The target is an LT_GEWL domain-containing protein from an uncultured Caudovirales phage.

Target sequence: MLSNRYNWFKRVGSVWPIDKGSSMNRYWTPGEPPLKLRGSIKTPKIINKILVLIIFIITNLGHPYAYAVSTYSQDRWKLYLHTKVISDKQYVCISRLWYLESRWNNKADNRKSTAYGIAQVLDTKTNDPFKQIDAGLRYIKHRYKGDGCKALEHHYNRGWY

Starting minibinder sequence: DDDDDDEEDEKIEKLIEKAKRKARKAYDNGDDDDEVMDEIEKAYKKAAKAALKRLKKSKVPVIKRILKRASEEELIEQIVDMLARDV

Folding the sequences together gives this model.
Amino acid sequence: MLSNRYNWFKRVGSVWPIDKGSSMNRYWTPGEPPLKLRGSIKTPKIINKILVLIIFIITNLGHPYAYAVSTYSQDRWKLYLHTKVISDKQYVCISRLWYLESRWNNKADNRKSTAYGIAQVLDTKTNDPFKQIDAGLRYIKHRYKGDGCKALEHHYNRGWY
Amino acid sequence: DDDDDDEEDEKIEKLIEKAKRKARKAYDNGDDDDEVMDEIEKAYKKAAKAALKRLKKSKVPVIKRILKRASEEELIEQIVDMLARDV
């Protein structure tokens, strides 16, 4: 359900199911009607299934927390970091490091390199702040064995991490 | 740097890793049986509840501000989604 639930939400949000097959791209098929209701259109009872689906979507999307999630702020990105780094000490170190790097701007562009986004990882190609945080944590894991306070110290000493 | 905080943090991290292992195993095996999915969701909710209790003790001001802006139920669901993001 977790992977199917995640794909379900993505399909609703994008309205484009992935292609048929074993990959995640198989939920949308070009040879079928482009509508996400392909299977639901073929019988009179399909209307009831469409109504149940719409109610489920409204119930899940109309919740107050869904409304709060759709209005992103740096606070939500910082919460995400803290769920990935449970220690307050590590969180504070990494949060401060990325403030120095980007001021937590997911669109921060370094004019002298390919460093981009919150964590200023080289060759970052996405504006998605959560993917940027994940990449920054992978970098810290690789270079500093996951110790963000060591990364911050290096930045204090050398101006980069 | 309280020793109790370190032990609690390690326990929470173990709960998170347990949930991720269950999800990764099911994903790798293509196992989407309802009972398996319910066990995975339960494991993530357990980890998220523990993480939220820890976050309520945090002295970090931005975390305290976030916790005031949403209900406990909203935060648990958000944290579950956050923890499950990289499976």

All structures and binding outcomes here are computed predictions, not laboratory measurements.

Binder D81, in helix 4, has no steady contact with the target. Should D81→E be considered a predicted gain of binding?

Result: Yes, it is predicted to gain binding, and it becomes the running best. E81 just reaches target R76, while binder A84 meets target W8 and binder V62 leaves target D75. The longer acid may bring its charge closer to the arginine.

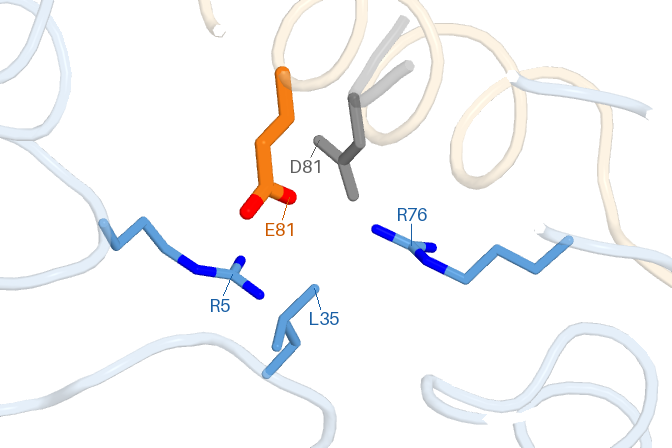
D81→E, with the old side chain gray, the new one orange, and target R5, L35 and R76 blue. Dashes in these pictures mark polar contacts in a single prediction; the text goes by what most predictions agree on, which may be fewer bonds.

Binder R54, in helix 2, grazes target I86 and D88. What impact does R54→D have on predicted binding strength?

Result: It decreases sharply, and the change is dropped. No reliable bound arrangement emerges, so repulsion from target D88 is only a possible contributor.

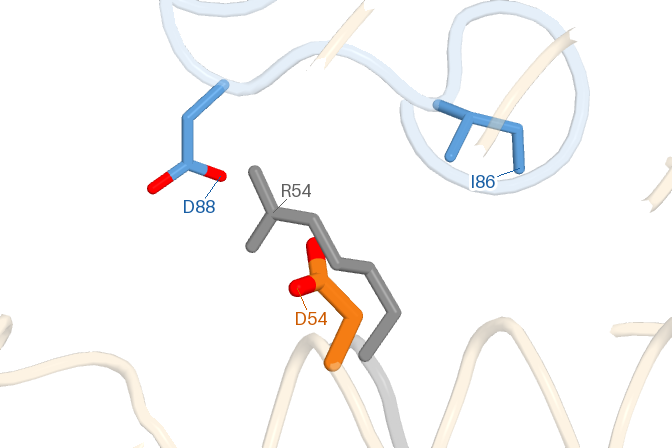
R54→D laid onto the earlier pose, with target I86 and D88.

Binder R85, in helix 4, rests against target Y80 and F130 and forms a salt bridge with target D128. Would R85→V hurt the modelled grip?

Result: Yes, greatly, so arginine stays. The binder shifts, and valine touches target M24 instead. Salt bridges from binder R69 and D86 to target D75 and K84 also disappear. Valine probably lacks the reach and charge this site favors.

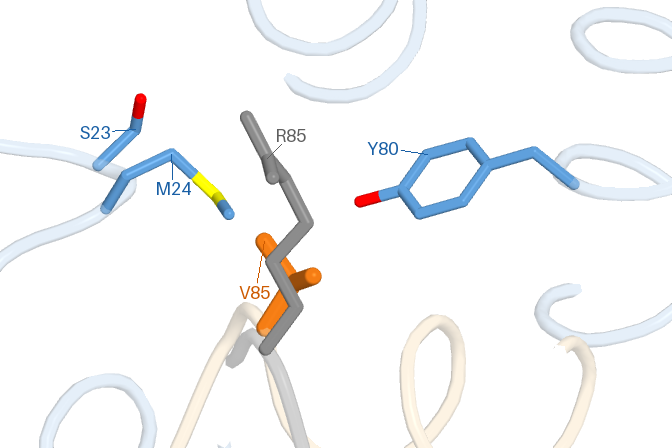
R85→V with target S23, M24 and Y80.

Binder E41, in helix 2, has no regular partner on the target. Is predicted binding worse or better with E41→G?

Result: Worse, and the change is discarded. The binder moves, its R54 pairing with target D88 and its A84 leaving target W8. Glycine's flexibility may destabilize the helix.

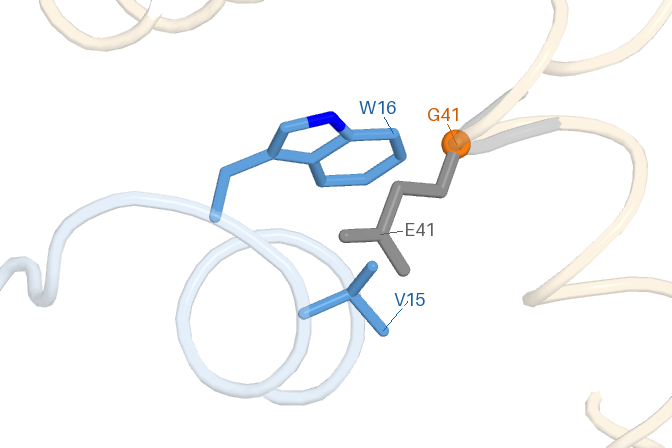
E41→G with target V15 and W16.

Binder I66, in helix 3, lies against target D75 and L79. Does I66→K count as a predicted gain of binding?

Result: No, it is predicted to lose binding, so isoleucine stays. Lysine sits near the positive target R76, and the shifted binder loses contacts, including its R69 salt bridge to target D75. Charge repulsion and lost hydrophobic packing are likely causes.

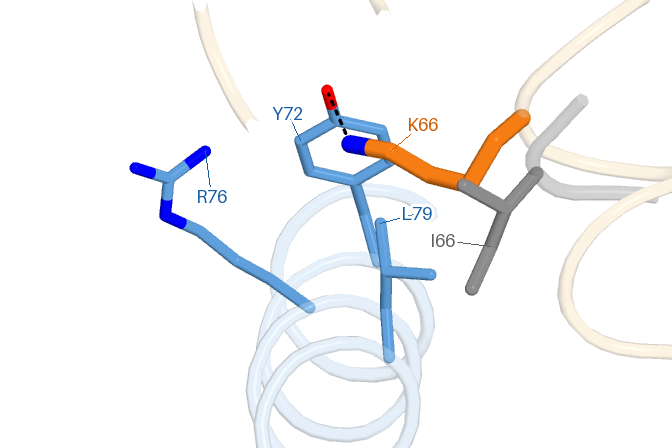
I66→K with target Y72, R76 and L79.

Binder M82, in helix 4, nestles against target R76, L79 and Y80. How does M82→F affect computed binding strength?

Result: It falls steeply, and methionine is retained. Phenylalanine keeps those neighbors and adds target F130, but the binder moves. A rigid ring may fit less well than a flexible chain, though the contacts alone do not explain the loss.

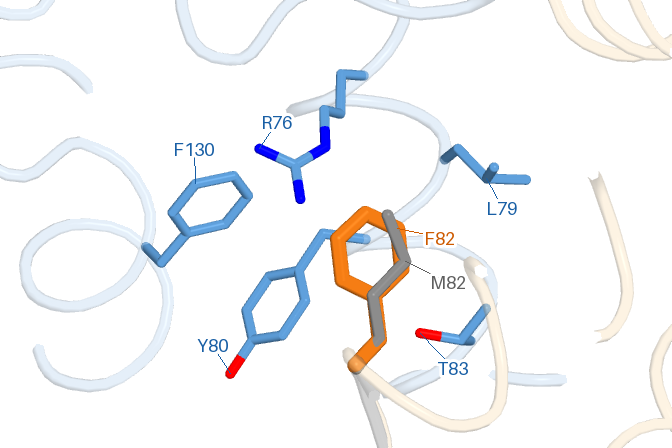
M82→F with target R76, L79, Y80, T83 and F130.

Back at binder R54, which lightly touches target I86 and D88, would R54→Y weaken the predicted hold?

Result: Yes, severely, so R54 remains. Again there is no dependable pose to inspect. Since both an acid and a neutral aromatic fare badly, arginine's positive charge near target D88 may matter more than its light contact suggests.

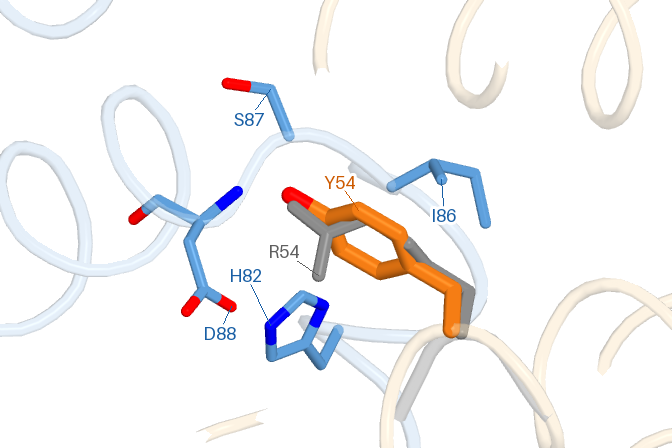
R54→Y laid onto the earlier pose, with target H82, I86, S87 and D88.

Binder Y27, in helix 1, makes no lasting target contact. Is modelled binding worse or better with Y27→L?

Result: Better, and the change joins D81→E in the running best. Leucine makes no lasting contact either. The binder shifts and its A84 leaves target W8, which does not explain the gain. An indirect effect on how the helices settle is possible.

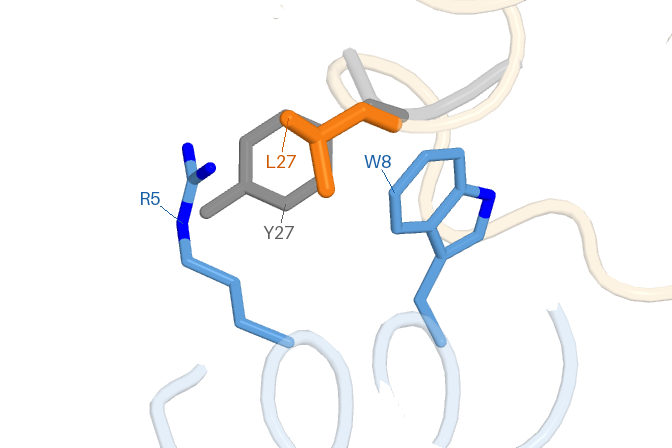
Y27→L with target R5 and W8.

In this new running best, binder M82 still touches target R76, L79 and Y80. Should M82→F be considered a predicted gain here?

Result: No, it again brings a large predicted loss and is set aside. In a shifted pose, the ring meets target L79, Y80 and F130 but loses R76. The same outcome in both backgrounds suggests a poor match in shape.

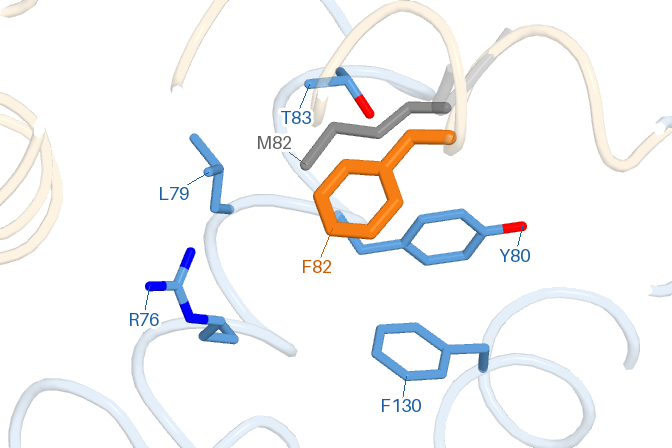
M82→F amid target R76, L79, Y80, T83 and F130.

Binder Q78, in helix 4, hydrogen-bonds to target R76. What does Q78→E do to predicted binding strength?

Result: It is essentially unaffected, and the running best stands. Glutamate forms a salt bridge with target R76, and binder R54 gains one with target D88, but binder R69 loses its bridge to target D75. The gains and losses may cancel.

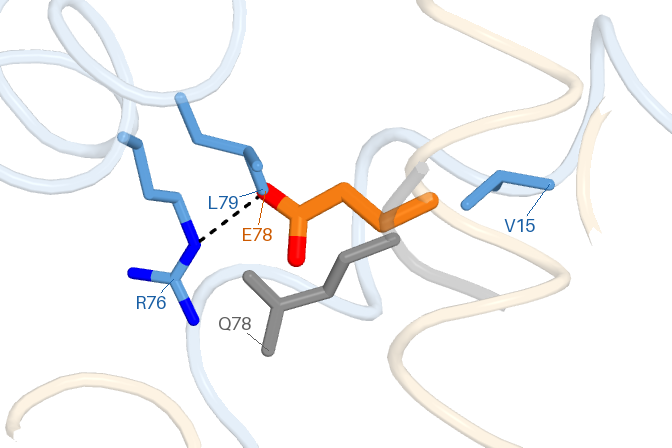
Q78→E with target V15, R76 and L79.

Binder L27 has no steady target partner. Would L27→E hurt the modelled grip?

Result: No, binding is expected to hold about steady, and leucine is kept. Glutamate also finds no partner, though binder L83 settles against target T83 as the pose shifts. With such different side chains performing alike, the earlier gain perhaps comes from removing tyrosine.

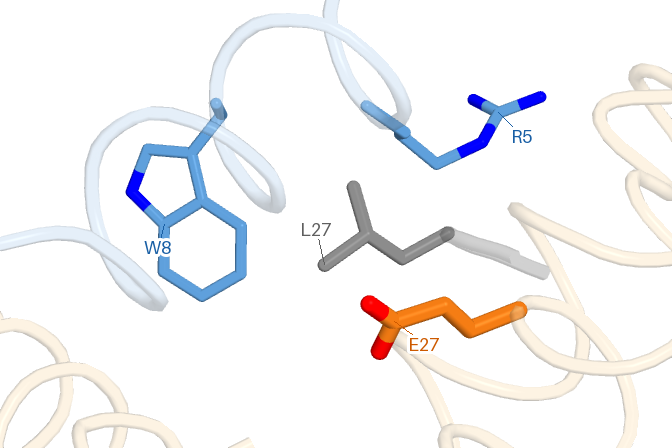
L27→E with target R5 and W8.

Binder S58, in the loop after helix 2, hydrogen-bonds to target D88. Is predicted binding worse or better with S58→A?

Result: Far worse, so serine stays. Alanine only brushes target H82 and D88. The backbone hydrogen bond between binder K59 and target D88 also goes, and binder I16 and V62 leave target I86 and K78, respectively. The serine hydroxyl probably anchors the loop and helps position the surrounding helices.

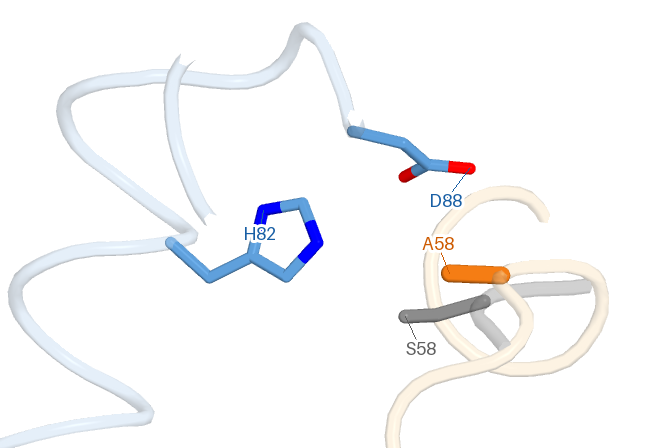
S58→A with target H82 and D88.

Binder V80, in helix 4, does not consistently touch the target. Is V80→A a predicted gain-of-binding change?

Result: No, it is predicted to lose binding and is not kept. The binder shifts, its A80 grazing target W8 and its E41 and Y44 resting against that ring. Binder E77 pairs with target R11, but binder E81 loses the salt bridge it now has with target R76 in the running best. Valine may support a pose worth more than these new contacts.

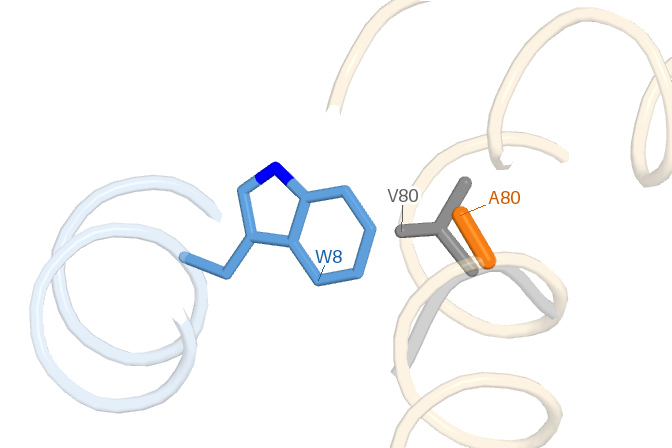
V80→A with target W8.

Binder E41 still lacks a steady target contact. What impact does E41→Q have on computed binding strength?

Result: It stays about the same, and E41 remains. Glutamine makes no steady contact either, and binder R69 loses its bridge to target D75. This suggests that glycine's earlier cost comes from backbone flexibility rather than lost charge.

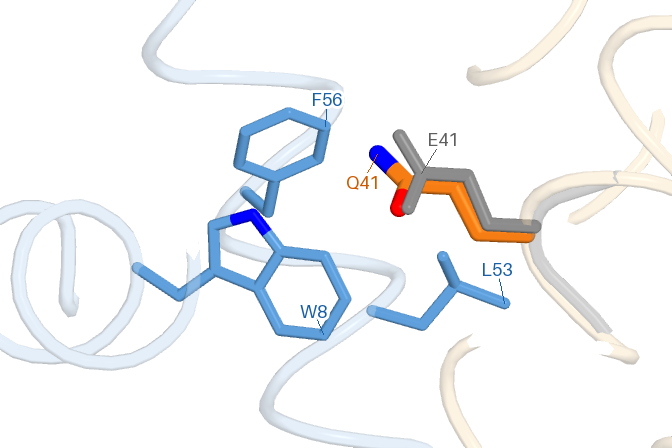
E41→Q with target W8, L53 and F56.

Binder A51, in helix 2, has no persistent contact with the target. Would A51→F hurt the predicted grip?

Result: No, it is predicted to improve it, and this becomes the running best. The ring lies against target H82, T83 and I86. In the shifted pose, binder R54 forms a salt bridge with target D88 and a hydrogen bond to the backbone of target I86, while binder K59 and I79 lose their links to target D88 and T83. Phenylalanine likely fills space that alanine leaves empty.

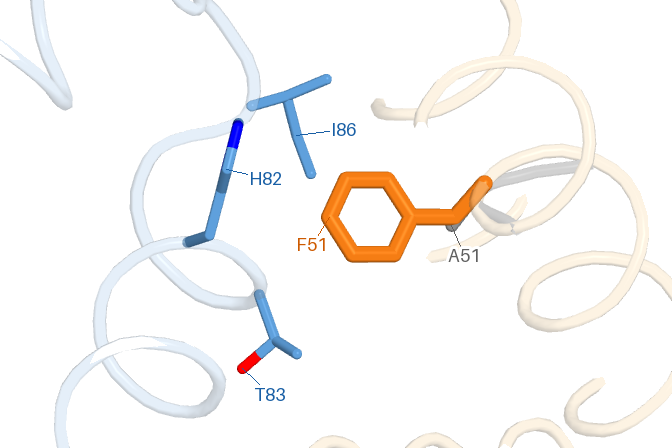
A51→F with target H82, T83 and I86.

The overall best design combines D81→E, Y27→L and A51→F, and is predicted to bind far better than the start.

Final sequence: DDDDDDEEDEKIEKLIEKAKRKARKALDNGDDDDEVMDEIEKAYKKAAKAFLKRLKKSKVPVIKRILKRASEEELIEQIVEMLARDV

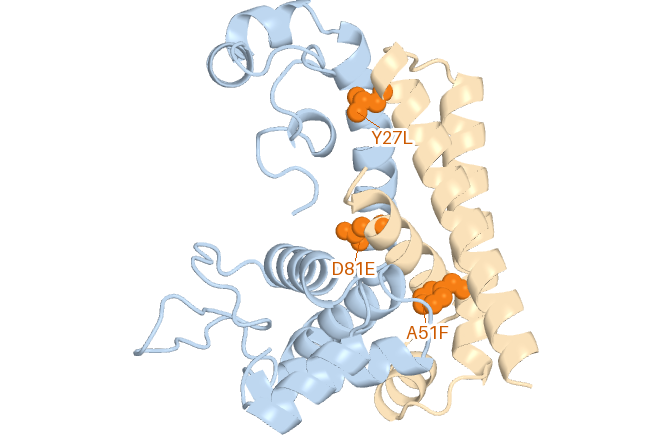
The final complex, with the target pale blue, the binder pale orange and the changed side chains as orange spheres.

So what does this target want from a binder? The predictions favor hydrophobic side chains along target L79, Y80, H82, T83 and I86: an aromatic ring at binder position 51, isoleucine at 66 and flexible methionine at 82. Binder I12, I16, L55 and I63 extend that surface, though they are untested.

Around it, the predictions favor matched polar partners. Binder R54 and the S58 hydroxyl engage target D88, binder E81 reaches target R76, and binder R85 lies along target Y80 and F130 while pairing with D128.

They disfavor replacing binder R54 or R85, removing the hydroxyl at 58, or placing lysine at 66 or phenylalanine at 82. Binder positions without steady contacts matter too: leucine or glutamate is favored over tyrosine at 27, while glycine at 41 and alanine at 80 weaken predicted binding.